Substitutions in a nanobody designed against a BspA family surface protein

The target is a BspA family leucine-rich repeat surface protein from Pseudomonadota, or possibly one domain of it: MENHDREHFSALGCPSSVTWTNDISKMFTQTDISHMKTKGIDLGDYRSVSINAVAIYSRVKSGSMPPPGSGEDRWTADMVNLFGCWIQQNTPE

The starting binder is a nanobody (VHH): QLQLVESGGGLVQAGGSMRLSCAASRNIDSLVVGWHRQAPGKQRELVAKILFGSTDYADSVKGRFTISRDNTKNTVYLQMNSLKVEDTAVYYCAAYNDLYGDLYWGQGTQVTVSS

The predicted pose of the binder on its target:
Amino acid sequence: MENHDREHFSALGCPSSVTWTNDISKMFTQTDISHMKTKGIDLGDYRSVSINAVAIYSRVKSGSMPPPGSGEDRWTADMVNLFGCWIQQNTPE
Amino acid sequence: QLQLVESGGGLVQAGGSMRLSCAASRNIDSLVVGWHRQAPGKQRELVAKILFGSTDYADSVKGRFTISRDNTKNTVYLQMNSLKVEDTAVYYCAAYNDLYGDLYWGQGTQVTVSS
Repeated sequence: MENHDREHFSALGCPSSVTWTNDISKMFTQTDISHMKTKGIDLGDYRSVSINAVAIYSRVKSGSMPPPGSGEDRWTADMVNLFGCWIQQNTPE
Repeated sequence: QLQLVESGGGLVQAGGSMRLSCAASRNIDSLVVGWHRQAPGKQRELVAKILFGSTDYADSVKGRFTISRDNTKNTVYLQMNSLKVEDTAVYYCAAYNDLYGDLYWGQGTQVTVSS
């Protein structure tokens, strides 16, 4: 019973509307924001994330962002999917 | 070790409204949280789920039920409007973290809709 629920529960698909304000801005921790500012990317800023979205997606999917050993957990598959949906929807604010 | 505690169930007349609450023992901001229900003699079914501001609903409840969250209270809600007798079930809160394969369930709360 629980294994069946787990198999069916984890998939969100693409919601019809994924936005910066309601979704994406909430997915970066303050640690992530501080770290990436030293590299010239402001993860707290809509335009910065929108411009860099494909590169960010590649890193969160591969697990190189957040960096291993940083104390931050990897993004879950559901989080990676939600970000990909945002890109597919042309990064609405 | 995540504990989920549902509340808000009870008896309500058809056409009425009821709000369920699911209180988590710790932060659940990054987890998919959802409500399932199991009616007598039926399989448990997903009712609604939420991740951040994104939601999804079973067809049978669309337009009548709303899932929401208050992260300052580690709490997820299910607002149920226009209740029907067929909504009678035990409602379970669940949270899932596929990174670690963890699935957590509450104890369930009974919702009974009478005509």

The site comprises target helices bearing D5 to F9, K26 and M27, and A77 to L82, together with neighboring loops. Residues are numbered sequentially along each chain, not by an antibody scheme. Every structure and binding outcome here comes from computation, with no experimental measurement behind it.

The first candidate changes L to D at position 99, in CDR3, where the leucine rests against target R74 and T76. It is predicted to bind worse than the starting design and is dropped. No reliable pose emerges, so the reason is uncertain, but a carboxylate may be unwelcome near target D73.

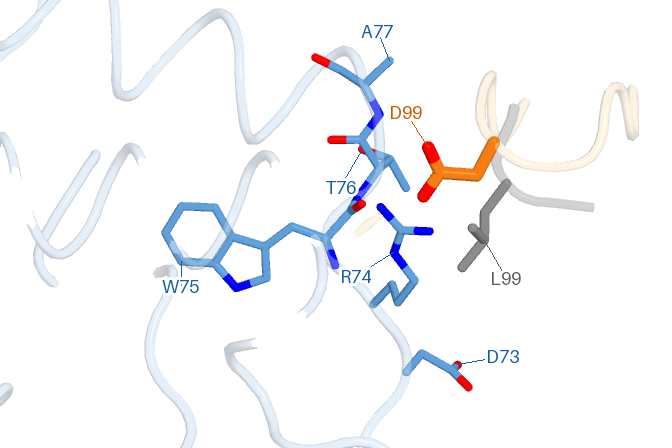
L to D at position 99, overlaid on the earlier pose, with the old side chain gray, the new one orange and target D73 to A77 blue. The close-ups each come from a single predicted structure, whose polar contacts are dashed; the text goes by what most predictions agree on, which may be fewer bonds.

In CDR2, F to S at position 52 replaces a ring that lies against target K26, M27 and M79. This candidate scores below the starting design. Its placement is unresolved, though a small polar serine is plausibly a poor partner for two methionines.

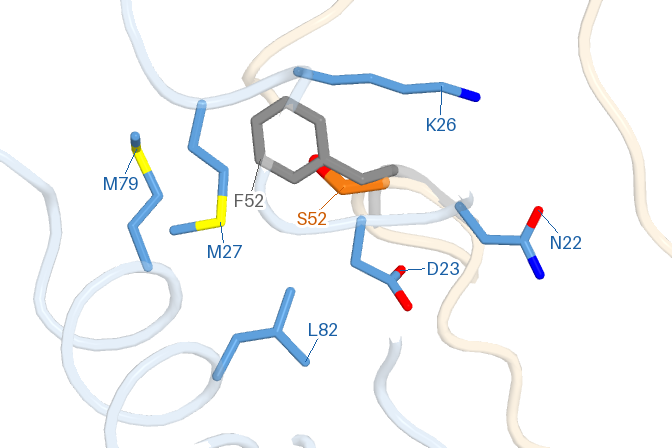
F to S at position 52, overlaid on the earlier pose, with target K26, M27 and M79.

D to R at position 29 reverses the charge of a CDR1 residue with no consistent target contact. The substitution is predicted to boost binding and is carried forward. The arginine hydrogen-bonds to the backbone of target K26, and its longer reach probably supplies a new anchor. Elsewhere, binder F52 gains contact with target L82, while binder L46 and Y100 lose their packing against target F9 and D73, respectively.

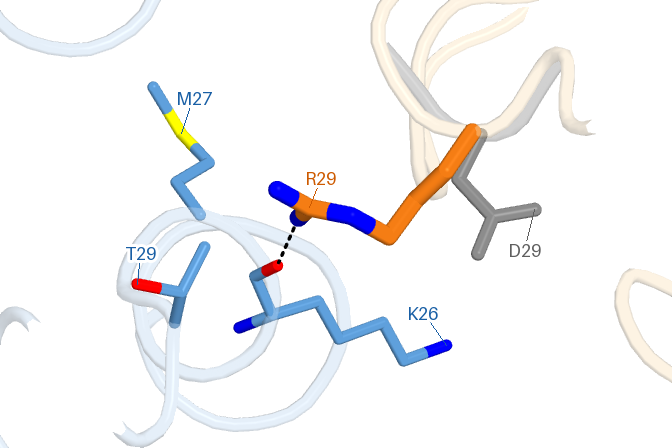
D to R at position 29, with target K26, M27 and T29.

F to I at position 52 puts a branched aliphatic chain in place of the ring, which now touches target K26, M27, M79 and L82. The candidate scores far below the best design so far. It has no dependable pose to explain the loss, but hydrophobicity alone seems insufficient here.

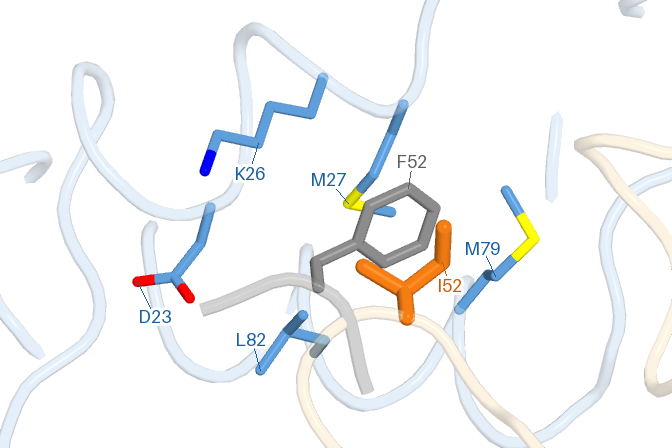
F to I at position 52, with target K26, M27, M79 and L82.

K to E at position 49 alters a CDR2 lysine that hydrogen-bonds to the backbone of target H8 and A11 and leans on target L12. The change is computed to be strongly unfavorable, and the binder cannot be placed with confidence. Glutamate cannot donate hydrogen bonds to backbone carbonyls as lysine does, which may account for the loss.

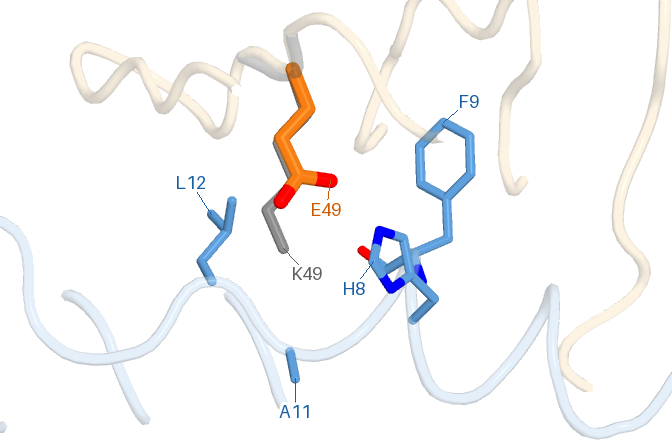
K to E at position 49, overlaid on the earlier pose, with target H8, F9, A11 and L12.

G to S at position 53 adds a side chain where the CDR2 backbone hydrogen-bonds to target D23 and to the backbone of target N22. This is predicted to be harmful. The new contacts are uncertain, but glycine may permit a loop shape or a close approach that serine hinders.

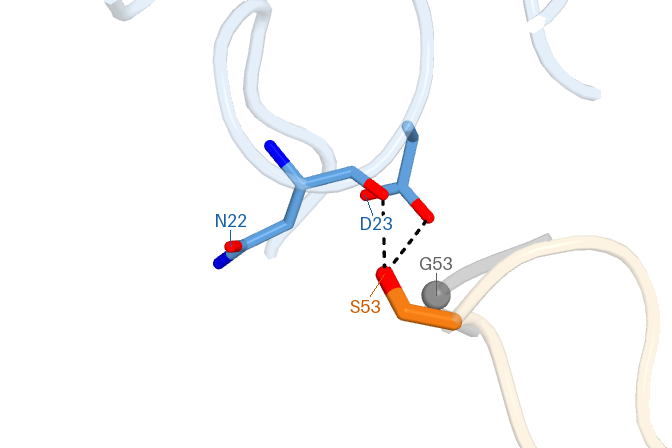
G to S at position 53, with target N22 and D23.

L to Q at position 99 exchanges the leucine, here resting on target R74, for a neutral amide. The substitution is predicted to be harmless but no improvement, so leucine stays. Glutamine only grazes target R74, and binder Y96 loses contact with target R6. This tolerance suggests that the earlier aspartate suffers from its charge or shortness more than from the missing leucine.

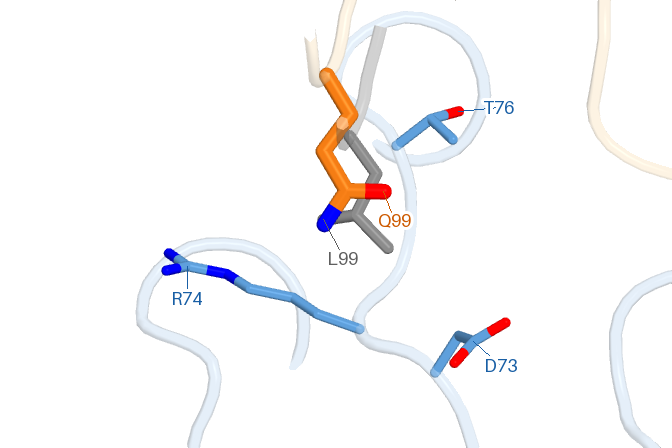
L to Q at position 99, with target D73, R74 and T76.

In CDR1, S to R at position 30 lengthens a residue that only brushes target T76 and M79. The candidate scores above the best design so far and replaces it. Arginine lies against target M79 and hydrogen-bonds to the backbone of target D73, and either contact could underlie the gain. Binder L46 also recovers its contact with target F9, while binder F52 loses target L82.

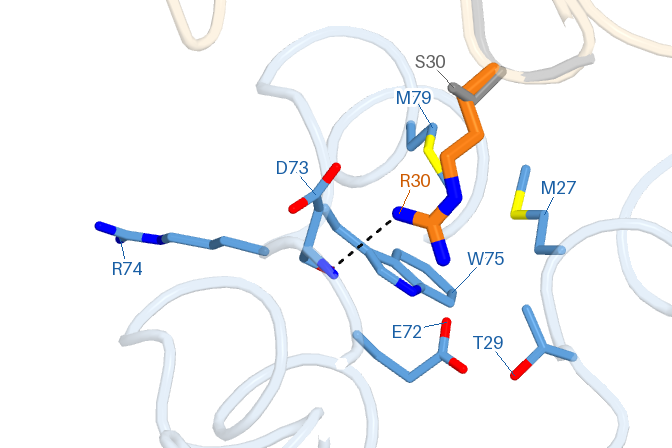
S to R at position 30, with target E72 to W75 and M79.

G to R at position 34 introduces a long, charged side chain at a CDR1 glycine in marginal contact with target F9. The result is predicted to bind far worse. No trustworthy pose is obtained, but arginine probably crowds the space where the target's ring meets the nanobody.

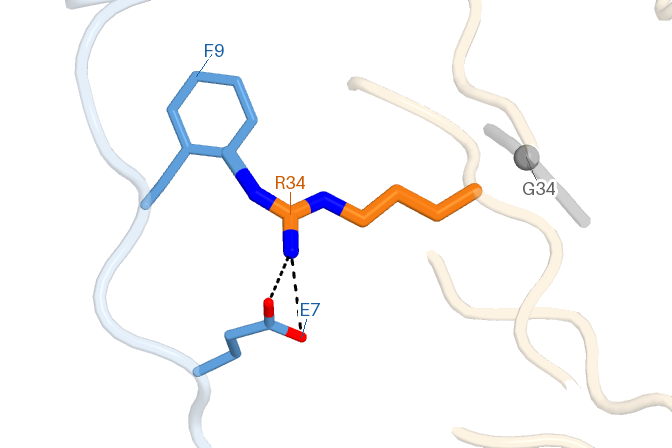
G to R at position 34, with target E7 and F9.

S to I at position 54 replaces a CDR2 serine that touches target P15 and hydrogen-bonds to target D23 through both backbone and side chain. The substitution is predicted to diminish binding sharply, and it leaves the pose undetermined. A likely cause is the exchange of a hydroxyl for nonpolar bulk beside the target's carboxylate.

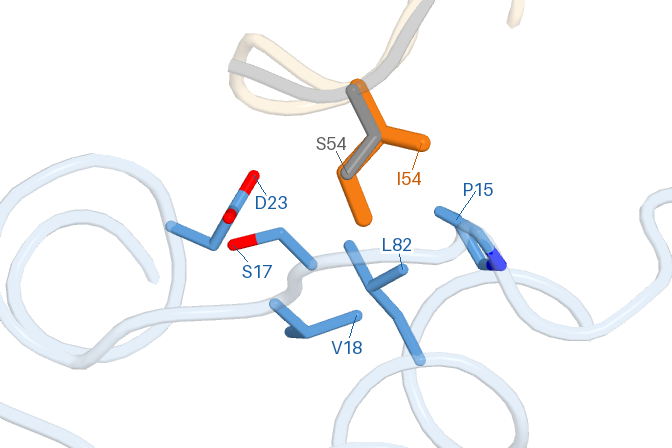
S to I at position 54, overlaid on the earlier pose, with target P15, S17 and D23.

In CDR3, D to S at position 98 changes an aspartate that touches target A77 and hydrogen-bonds to the backbone of target A77 and D78, close to the latter's negative charge. It is computed to be strongly favorable and joins the two arginines in the best design so far. Serine preserves those contacts and adds a hydrogen bond to the side chain of target D78, so it probably turns a repulsion into an attraction. Binder R30 also gains packing against target D73 and a hydrogen bond to the backbone of target R74.

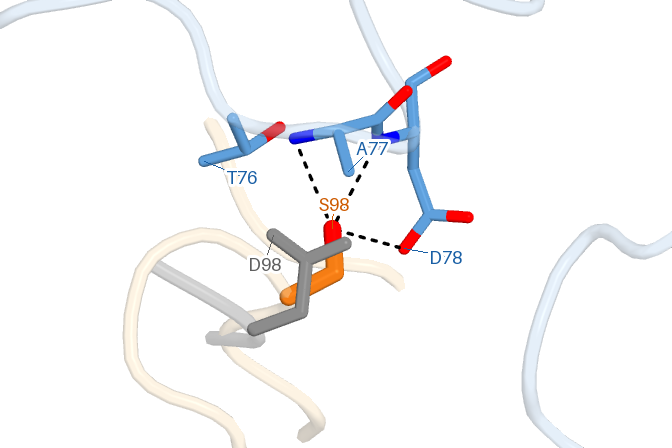
D to S at position 98, with target T76, A77 and D78.

K to F at position 49 removes a lysine that now hydrogen-bonds to the backbone of target H8 and F9 and rests against F9. This candidate is predicted to bind worse. Phenylalanine touches target F9 and L12 but makes neither hydrogen bond. The salt bridge from binder R44 to target D5 also disappears, as does packing by binder R30 and L46. Together with the glutamate result, this suggests that the position needs a hydrogen-bond donor.

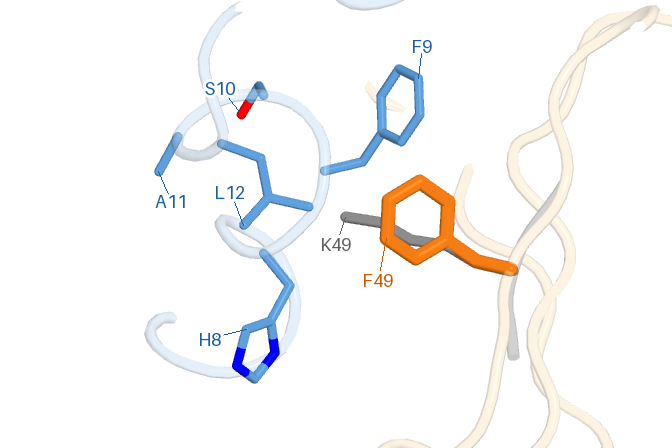
K to F at position 49, with target H8 to L12.

L to V at position 51 shortens a CDR2 side chain that sits against target D78 and L82. It scores below the best design so far. Valine retains only the contact with target L82, apparently lacking the reach to span both residues.

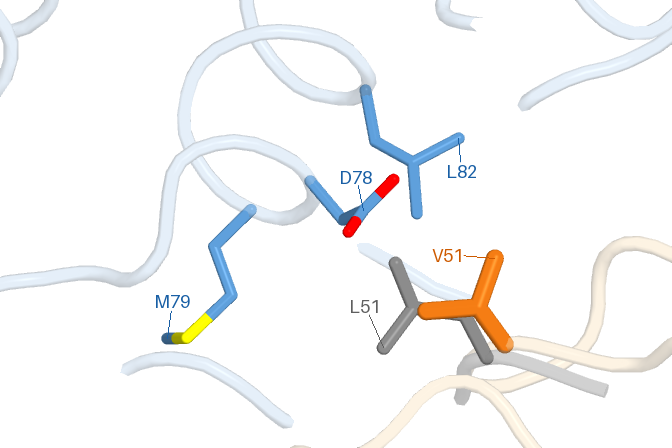
L to V at position 51, with target D78, M79 and L82.

R to T at position 30 replaces the arginine that hydrogen-bonds to the backbone of target D73 and R74 and lies along target D73 and M79. Predicted binding is essentially unchanged, and arginine is retained. Threonine keeps only the contact with target M79. That packing, which the original serine scarcely makes, may therefore matter more than the hydrogen bonds, at least with binder S98 present.

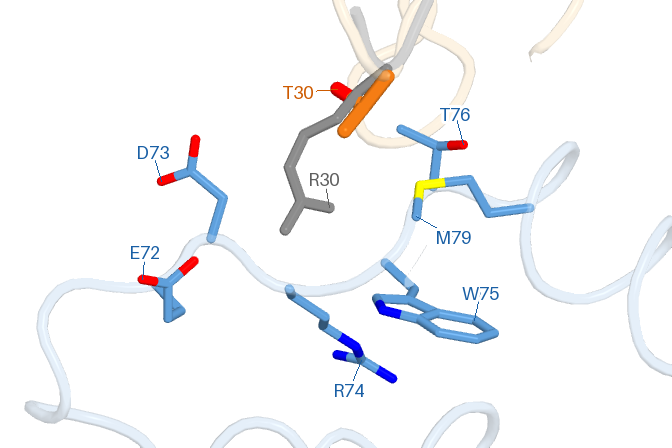
R to T at position 30, with target D73, R74 and M79.

S to H at position 98 puts a ring in place of the serine that hydrogen-bonds to target A77 and D78. The substitution is predicted to be very harmful. Histidine still touches target A77 but forms none of those bonds, probably because it is too bulky to sit as serine does. Binder R30, R44 and K49 also lose interactions with target D73, D5 and H8, respectively.

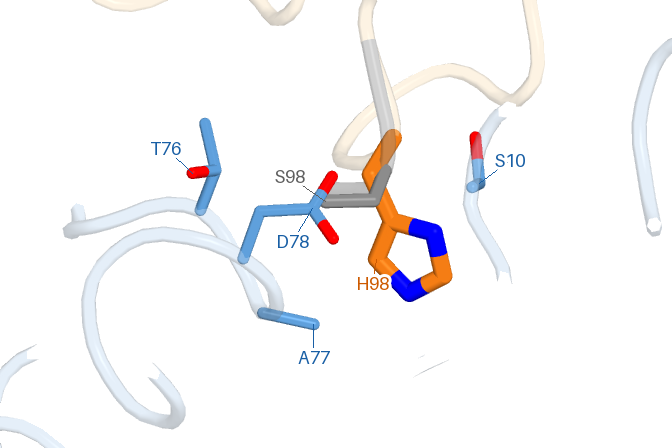
S to H at position 98, with target S10, T76, A77 and D78.

F to V at position 52 trims the side chain that covers target K26, M27 and M79. The candidate scores about level with the best design so far, which keeps phenylalanine. Valine touches the same residues plus target D23 and L82. Binder R30 trades its hydrogen bond to target R74 for a salt bridge with target E72 and contacts with target W75 and T76, while binder G53 and S54 lose their links to target N22 and P15. These shifts may offset one another. The contacts do not explain why valine is tolerated when isoleucine is not, although the isoleucine candidate lacks binder R30 and S98.

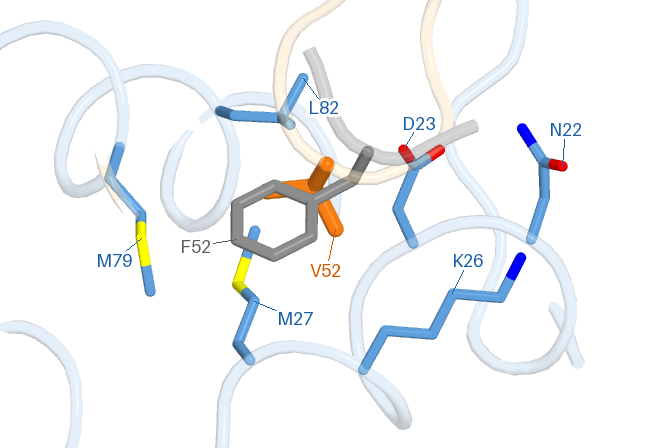
F to V at position 52, with target D23, K26, M27, M79 and L82.

L to H at position 51 places a polar ring where leucine meets target D78 and L82. It is predicted to bind much worse. With no reliable pose, one can only infer that histidine suits this helical surface poorly in shape or polarity.

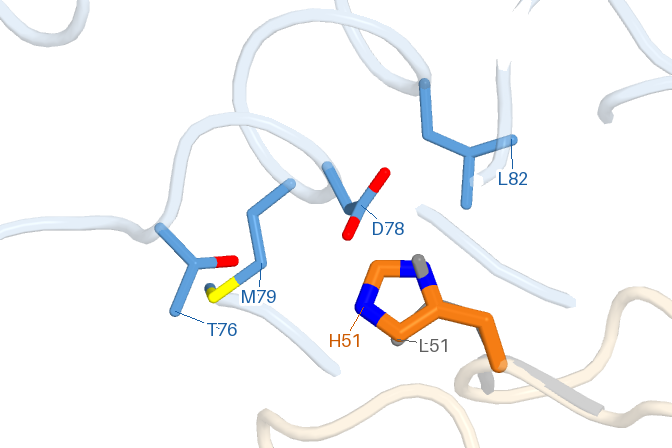
L to H at position 51, overlaid on the earlier pose, with target D78, M79 and L82.

The best design overall combines D to R at position 29, S to R at position 30 and D to S at position 98. It scores far above the starting design, and its interface is predicted with confidence. Its sequence is: QLQLVESGGGLVQAGGSMRLSCAASRNIRRLVVGWHRQAPGKQRELVAKILFGSTDYADSVKGRFTISRDNTKNTVYLQMNSLKVEDTAVYYCAAYNSLYGDLYWGQGTQVTVSS

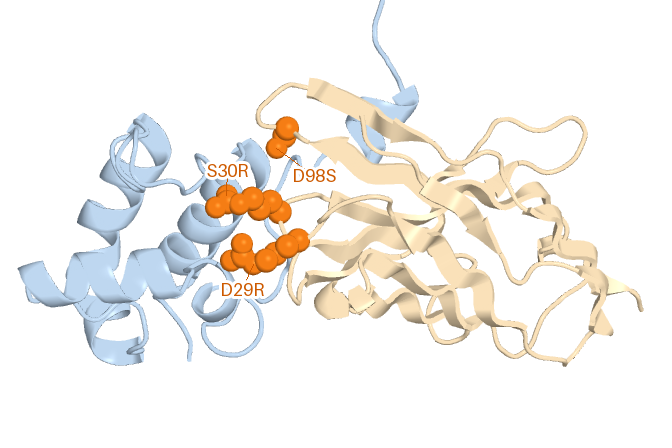
The final complex, with the target pale blue, the binder pale orange and the side chains that differ from the start as orange spheres.

Against this target, the predictions favor a binder that hydrogen-bonds to exposed backbone and keeps negative charge away from target D73 and D78. They favor a small, neutral hydroxyl at binder position 98, arginine at 29 to reach target K26, and lysine at 49 to engage the backbone around target H8. Position 30 appears to need a side chain that packs against target M79, with arginine or threonine serving, and position 99 accepts leucine or glutamine.

In CDR2, the predictions favor leucine at 51 against target D78 and L82, with glycine at 53 and serine at 54 facing target N22 and D23. Phenylalanine at 52 covers the target's methionines, and valine is an alternative in the final background. The binder residues to avoid on this computed evidence are arginine at 34 beside target F9, glutamate or phenylalanine at 49, valine or histidine at 51, serine or isoleucine at 52, added bulk at 53 or 54, and aspartate at 98 or 99, along with histidine at 98.